# An antibody against a helical face of a sugar transporter subunit

A helical surface that mixes charged side chains with small, exposed nonpolar patches poses an awkward problem. A binder must cover the patches while finding partners for the polar groups it takes away from water. The target here was subunit IIA of a PTS lactose/cellobiose transporter from Lactobacillales, and the binder was an antibody Fv. All structures and binding effects described are model predictions, not experimental findings.

Target sequence: MMKSNTQSNENLDAAMNLIVNGGNARSSAMAAIKAARMGDFETAAAKLAEADTYIKEAHTKETALLTAEASGEPVNITLLMIHGQDHLMNAITIRDLADEFITLYQRQAKQ

Starting design: VH: EVQLVESGGGLVQPGRSLRLSCAASGFIFRIAIMHWVRQAPGKGLEWVSGILQVSNKIDYADSVKGRFTISRDNAKNSLYLQMNSLRAEDTALYYCAKQGLFLLDDTFGMEYWGQGTLVTVSS VL: DIQMTQSPSSLSASVGDRVTITCRASQSIGSYLNWFQHKPGKAPKLLIYGASNLLSGVPSRFSGSGSGTDFTLTISSLQPEDFATYYCQQQLYATTSTFGQGTKLEIK

This is the structural model for those sequences.
Amino acid sequence: MMKSNTQSNENLDAAMNLIVNGGNARSSAMAAIKAARMGDFETAAAKLAEADTYIKEAHTKETALLTAEASGEPVNITLLMIHGQDHLMNAITIRDLADEFITLYQRQAKQ
Amino acid sequence: EVQLVESGGGLVQPGRSLRLSCAASGFIFRIAIMHWVRQAPGKGLEWVSGILQVSNKIDYADSVKGRFTISRDNAKNSLYLQMNSLRAEDTALYYCAKQGLFLLDDTFGMEYWGQGTLVTVSS
Amino acid sequence: DIQMTQSPSSLSASVGDRVTITCRASQSIGSYLNWFQHKPGKAPKLLIYGASNLLSGVPSRFSGSGSGTDFTLTISSLQPEDFATYYCQQQLYATTSTFGQGTKLEIK
Repeated sequence: MMKSNTQSNENLDAAMNLIVNGGNARSSAMAAIKAARMGDFETAAAKLAEADTYIKEAHTKETALLTAEASGEPVNITLLMIHGQDHLMNAITIRDLADEFITLYQRQAKQ
Repeated sequence: EVQLVESGGGLVQPGRSLRLSCAASGFIFRIAIMHWVRQAPGKGLEWVSGILQVSNKIDYADSVKGRFTISRDNAKNSLYLQMNSLRAEDTALYYCAKQGLFLLDDTFGMEYWGQGTLVTVSS
Repeated sequence: DIQMTQSPSSLSASVGDRVTITCRASQSIGSYLNWFQHKPGKAPKLLIYGASNLLSGVPSRFSGSGSGTDFTLTISSLQPEDFATYYCQQQLYATTSTFGQGTKLEIK
């Protein structure tokens, strides 16, 4: 049965979605921290919201795969997909820390 | 080297539709953020629409929202602009432009542009 | 909706002059401000990204400064090839953008 080409394209699309959106989310979250450090809380909020948009977009294909696996369909995992998932998890962590850093810098600016 | 070639422009009556294409080469298309920018005769540059690397995030200028649709085909290295319900004020030279983010591409901003394709909307 | 206002709308200058063009955003855009040079019959050319980062191959007489809402493009010693229309552009979000109305730089 000849499935490798279609399966490879689906895996590549899923992995690239995770890598690209995870990387963009991390970049936006770091930009939010930098803006807050400089006292620009308007830009900080904008960049944090942008990071959330990228994180949401990264979950799109992952949710479909999780739903298929929960329904009993086999899901093939590649090293590139694992790498993409690592990007997403790191981005979520950095996004959450960026929210804390923004709060910290806001408190310091009021002192 | 990066190349962007727009096509599909022409003369069209108001209310009609036109589809623009942008053929890309010389870079990894699927990781680029792509834009359409236009310039009406005697006017400045106007951003029209932007699309994220994997088609999940799309934005439009208010002047075209609801009438224009941006899309991309990463397998064909192509960007598209479907323009419906055309008006005289849509008359312009339409450029496609490539952008990458710093994390995945060392260039920020719209560094590479095509030559443009002319759209004329006239009775 | 972030509006970009350039000043002046047009400018006459001589070769060798120092030229300053300003751009103001309707809200803070951090440093997410780009400068373009546009000559008739050619595609726009990116000069500066991130308010102050000179693109590779752009002459060092071009410089940018500013953050938040107020930005400046400076040409330290005008050359004949610098006569063009200049645009500022905000890109606070990666998939949206707004251009200023342009500044036409002409030979005096």

Numbering runs sequentially along each chain, with antibody residues labelled heavy or light. At the start, the heavy chain reached from target Asp13 to Glu57, while the light chain covered the target between Asp40 and Glu50. Each design was built on the running best and compared with it.

## Heavy CDR-H2 and the light-chain loops

The first design made heavy L52F, replacing a leucine that rested against target Tyr54. Per the model, this probably impaired recognition of the target. No reliable bound arrangement emerged, perhaps because the rigid ring needed more room than leucine.

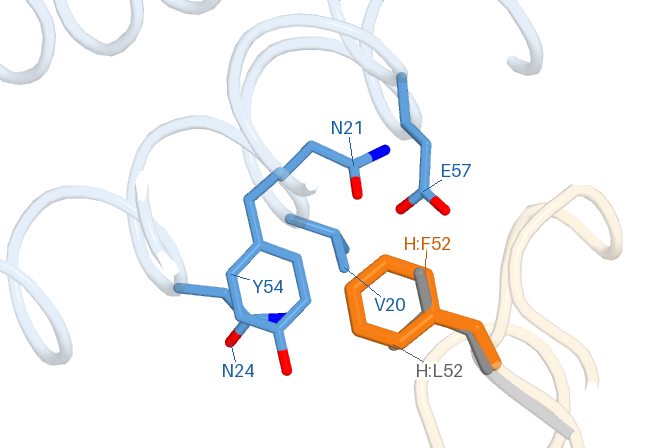
Heavy L52F overlaid on the earlier pose near target Tyr54 and Glu57, with the old side chain gray, the new one orange and target residues blue. In every panel, a dashed line is a polar contact in that particular model; the description keeps to bonds found in a majority of the models.

Light Y93Q replaced a tyrosine lying against target Ala46 and Glu50. The variant showed improved predicted binding and became the running best. Glutamine kept the Glu50 contact and hydrogen-bonded to the backbone of Ala46, suggesting that a flexible amide suited this spot better than a ring. The heavy chain shifted too: its Ile31 met target Met16 and Val20, and its Leu52 moved from target Tyr54 to Glu57.

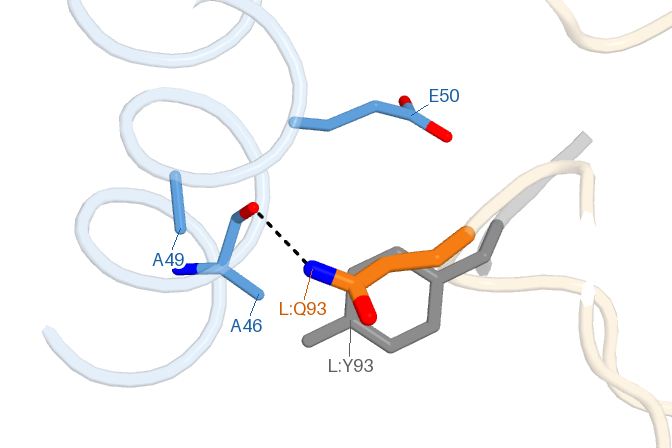
Light Y93Q beside target Ala46, Ala49 and Glu50.

Heavy L52N/light S28H altered the leucine now touching target Glu57 and a serine hydrogen-bonded to target Asp40 and Thr43. The model said the pair greatly weakened the interface. It could not place the variant with confidence, and either lost nonpolar surface or disrupted hydrogen bonding could have been responsible.

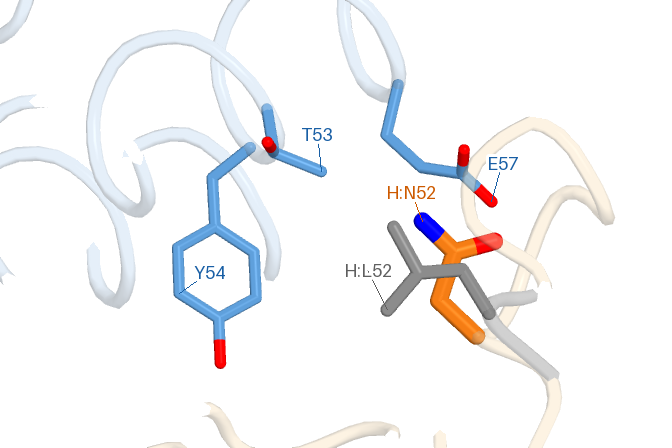
Heavy L52N overlaid on the earlier pose near target Thr53, Tyr54 and Glu57.

## CDR-H3 and the middle of the site

Heavy D106N neutralized an aspartate that only grazed target Ser27. Against the running best, it likely tied on binding, and it was not kept. The asparagine found no lasting partner.

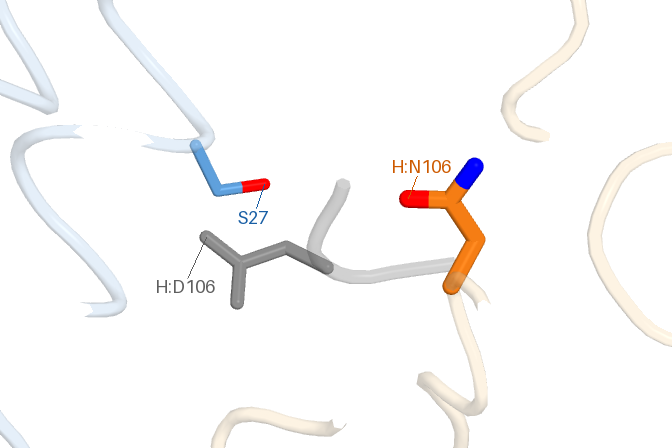
Heavy D106N near target Ser27, with the earlier binder overlaid on the new pose.

Heavy D106N/F108Y repeated that change and added a hydroxyl to a phenylalanine that had no stable target contact. Per the model, the pair probably enhanced recognition, and both were carried forward. Heavy Tyr108 hydrogen-bonded to target Glu50 and Tyr54. Heavy Asn106 now lay against target Ser27 and Ala31 and hydrogen-bonded to Ser28 and Lys47. Since D106N alone had made little difference, the hydroxyl may have anchored the loop where the amide could engage.

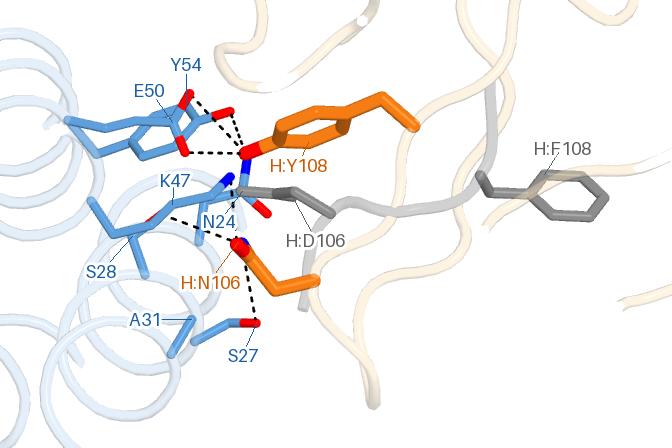
Heavy D106N/F108Y among target Ser27, Ser28, Ala31, Lys47, Glu50 and Tyr54.

## The flanks of the site

Heavy N56W/light Y32M replaced an asparagine that touched target Lys56 and hydrogen-bonded to Glu57 and Thr60, along with a tyrosine lying against target Lys47. The variant showed sharply reduced predicted binding. No dependable complex was found. Tryptophan probably could not reproduce the compact amide's bonds, although the loss of the tyrosine ring may also have mattered.

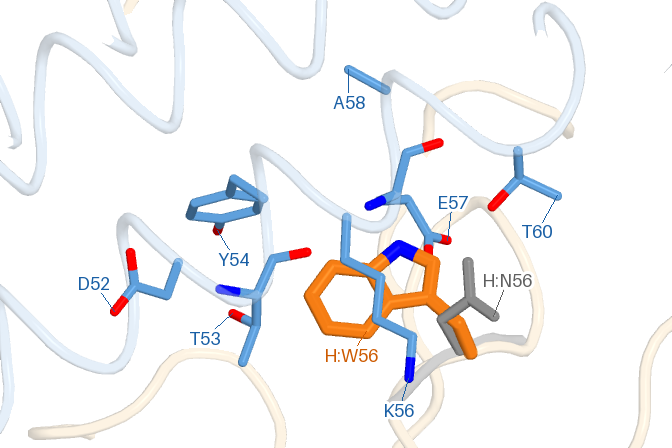
Heavy N56W overlaid on the earlier pose near target Lys56, Glu57 and Thr60.

Heavy I28F/L52R changed residues in contact with target Met16 and Glu57, respectively. The model said this weakened the interface severely. Arginine formed a salt bridge with target Glu57 and touched Tyr54, but phenylalanine merely brushed target Asp13. Heavy Ile33, Val54 and Asn56 lost contacts with target Tyr54, Thr60 and Lys56, respectively. The new charge pair apparently could not make up for the disturbed packing, whichever change caused it.

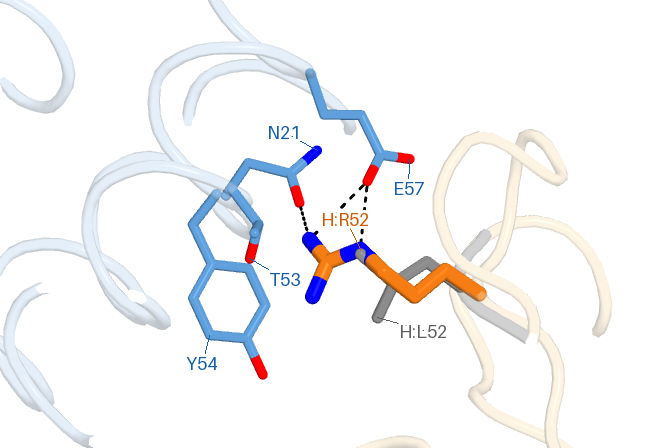
Heavy L52R near target Asn21, Thr53, Tyr54 and Glu57.

## Behind and along the contact surface

Heavy Q99M/light L55Q changed residues in CDR-H3 and CDR-L2 that had no persistent contact with the target. Against the running best, the pair likely won on binding, and both were retained. Neither new side chain engaged the target, and heavy Ile31 lost its contact with target Met16. The contacts did not explain the gain, which could not be assigned to either change.

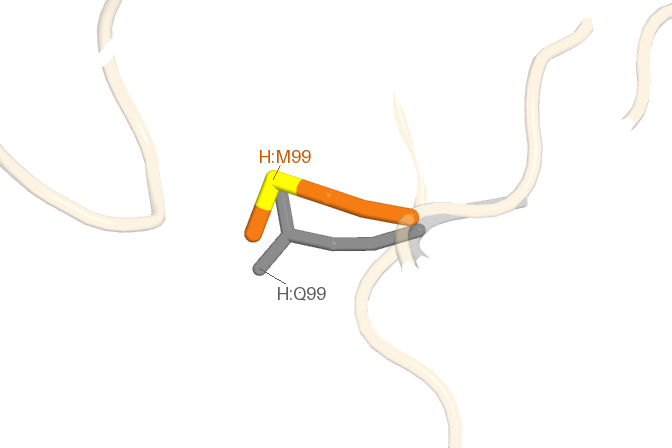
Heavy Q99M, with no target residue close enough to be drawn.

Heavy I31Y/light S28D replaced an isoleucine resting on target Val20 and the serine bonded to target Asp40. Per the model, this probably impaired recognition badly. The binding geometry became uncertain. An aspartate facing Asp40 would invite repulsion, and tyrosine might crowd Val20, but the effects were not separated.

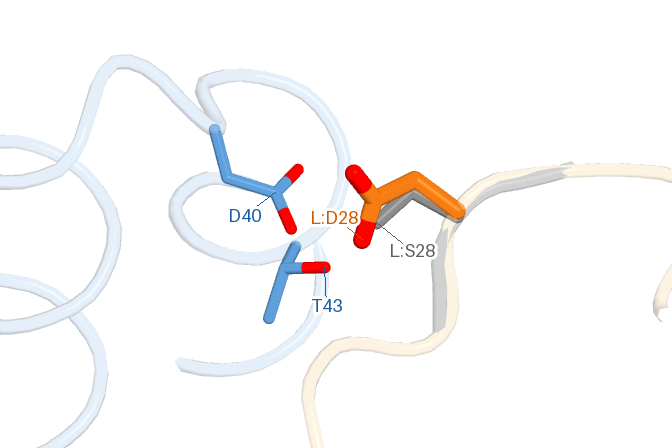
Light S28D overlaid on the earlier pose near target Asp40 and Thr43.

Heavy S55N enlarged a serine whose backbone hydrogen-bonded to target Glu57. The variant showed a large drop in predicted binding. Asparagine still touched Glu57, but the backbone bond disappeared, as did those from heavy Gln53 and Asn56 to the same glutamate. The small serine probably let the loop wrap its backbone around the carboxylate.

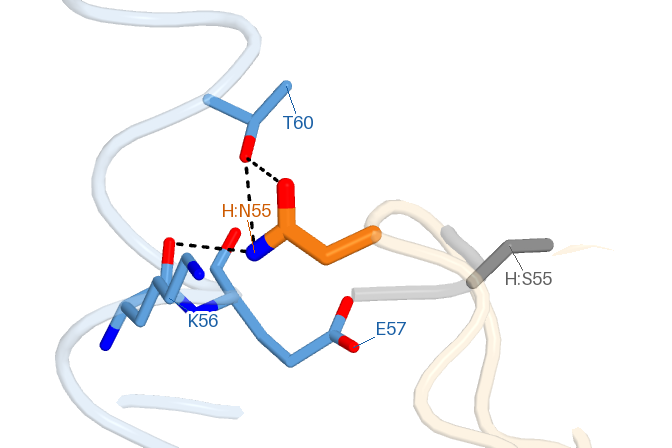
Heavy S55N beside target Lys56, Glu57 and Thr60.

## The CDR3 loops and their neighbours

Heavy N106D restored aspartate where asparagine was hydrogen-bonded to target Ser27, Ser28 and Lys47. The model said this weakened the interface. Aspartate held no stable contact, despite the possible attraction of Lys47, and heavy Tyr108 lost its bond to target Tyr54 and its packing against Glu50. A carboxylate cannot donate hydrogen bonds and is costly to bury, which may explain why the amide was preferred once heavy Tyr108 was present.

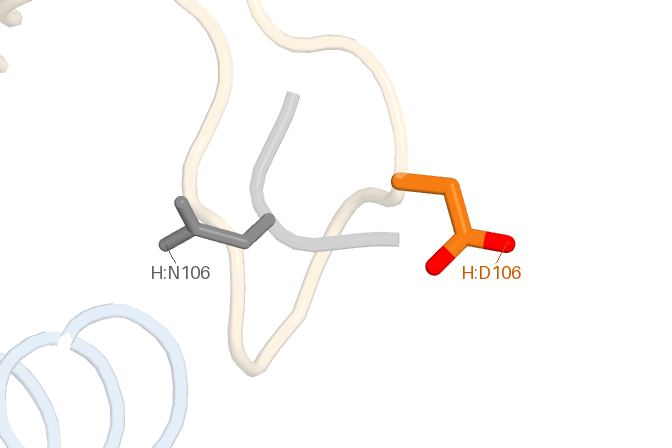
Heavy N106D, with the earlier binder overlaid on the new pose and no target residue close enough to be drawn.

Heavy Y108F/light Q93Y removed the hydroxyl bonded to target Glu50 and Tyr54 and the amide bonded to the backbone of target Ala46. Against the running best, this double reversion likely lost heavily on binding. Phenylalanine only skimmed target Lys47 and Tyr54, while tyrosine lay against Ala46 and Glu50 without the backbone bond. Some contacts of the starting design returned, suggesting that the polar groups had together helped position the antibody.

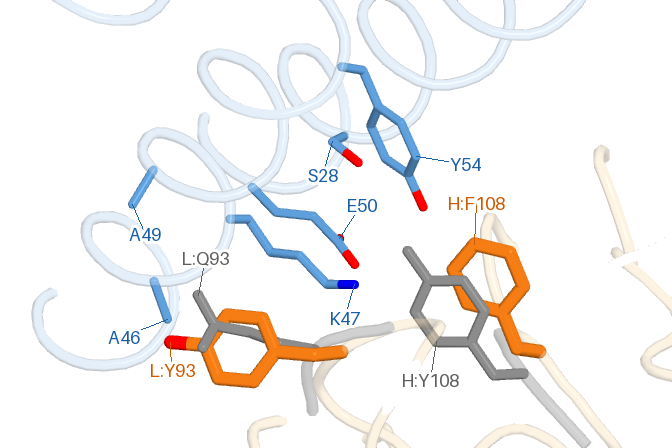
Heavy Y108F/light Q93Y near target Ala46, Lys47, Glu50 and Tyr54.

Light I29V/A94F changed an isoleucine at the fringe of target Thr43 and an alanine whose backbone bonded to target Glu50. Per the model, recognition probably suffered greatly. No convincing placement resulted. A ring crowding that close backbone approach was a plausible cause, though it was not tested alone.

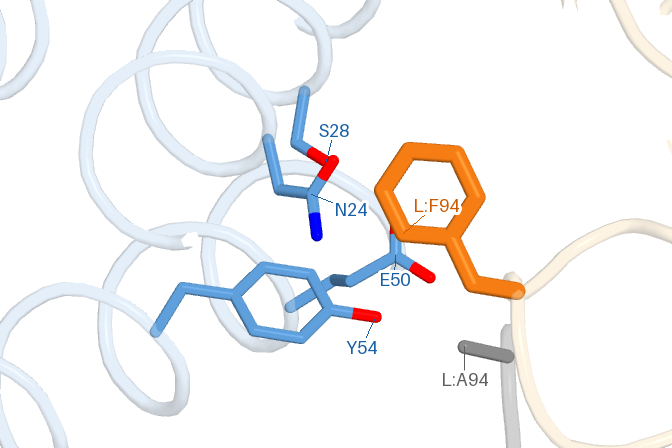
Light A94F near target Asn24, Ser28, Glu50 and Tyr54.

Heavy I31L/Y108W altered the isoleucine on target Val20 and the tyrosine bridging target Glu50 and Tyr54. The variant showed much poorer predicted binding. Its position on the target was unresolved. Tryptophan is broader and lacks the hydroxyl, so it may have broken the bridge, but the reshaped leucine could have contributed.

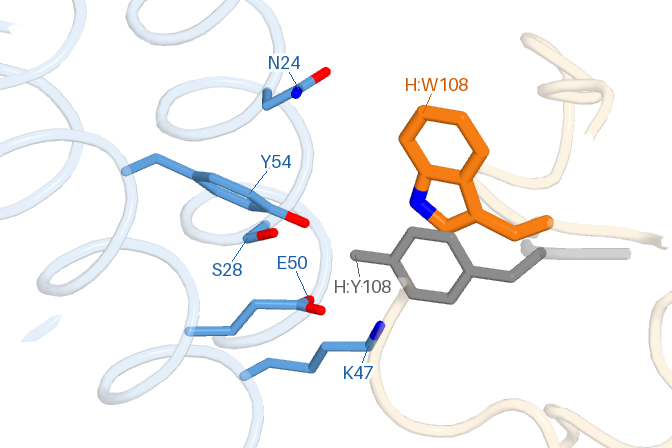
Heavy Y108W near target Lys47, Glu50 and Tyr54.

Heavy S55I/light Q93Y replaced the serine at target Glu57 and the glutamine at target Ala46. The model said the pair weakened the interface substantially. It offered no trustworthy complex. The result fitted the earlier signs that these positions preferred a small residue and an amide, without isolating either.

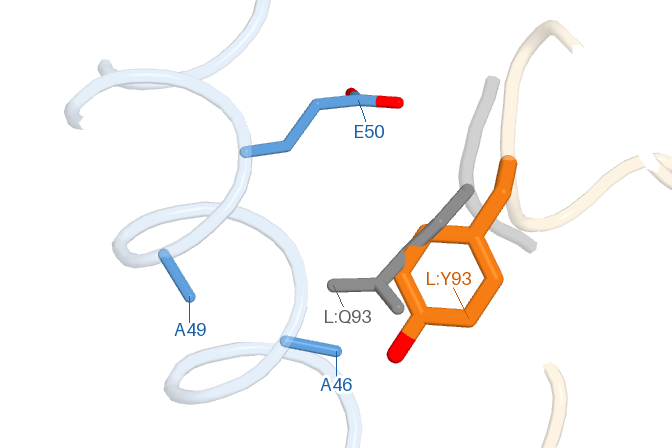
Light Q93Y beside target Ala46, Ala49 and Glu50.

## The assembled interface

The best design overall combined heavy Q99M/D106N/F108Y with light L55Q/Y93Q. Its interface was modelled with confidence, and its predicted binding was far better than that of the start.

Final design: VH: EVQLVESGGGLVQPGRSLRLSCAASGFIFRIAIMHWVRQAPGKGLEWVSGILQVSNKIDYADSVKGRFTISRDNAKNSLYLQMNSLRAEDTALYYCAKMGLFLLDNTYGMEYWGQGTLVTVSS VL: DIQMTQSPSSLSASVGDRVTITCRASQSIGSYLNWFQHKPGKAPKLLIYGASNLQSGVPSRFSGSGSGTDFTLTISSLQPEDFATYYCQQQLQATTSTFGQGTKLEIK

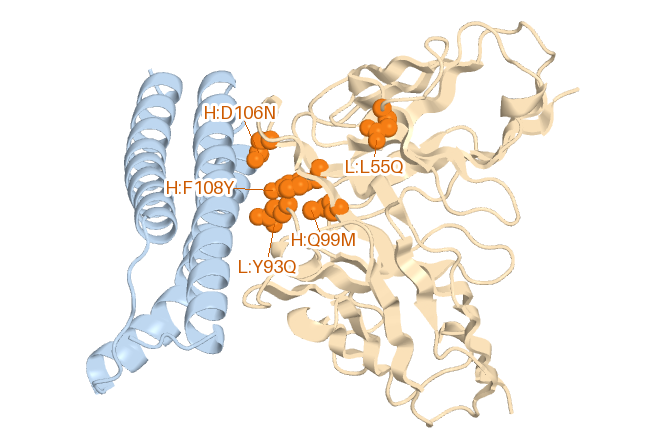
The final complex, with the target pale blue, the binder pale orange and side chains that differ from the start as orange spheres.

## What the target asks of a binder

The predictions favored precisely placed, neutral hydrogen-bonding groups at the centre. These were tyrosine at heavy 108 for target Glu50 and Tyr54, asparagine at heavy 106 for target Ser27, Ser28 and Lys47, and glutamine at light 93 for the target's Ala46 backbone. Around target Glu57, they favored an undisturbed CDR-H2, with leucine at heavy 52, serine at heavy 55 and asparagine at heavy 56. Heavy Met99 and light Gln55 helped as a pair, for reasons the contacts left open.

The modelled rim relied on heavy Arg30 pairing with target Asp13, heavy Ile31 covering target Val20, light Ser28 bonding to target Asp40, and light Tyr32 lying against target Lys47. The backbone of light Ala94 held target Glu50. These residues were changed only in pairs or not at all, so their individual requirements remained less certain.

The predictions argued against added bulk where backbone meets the target, against aspartate at heavy 106 alongside heavy Tyr108, and against trading established packing for a new salt bridge.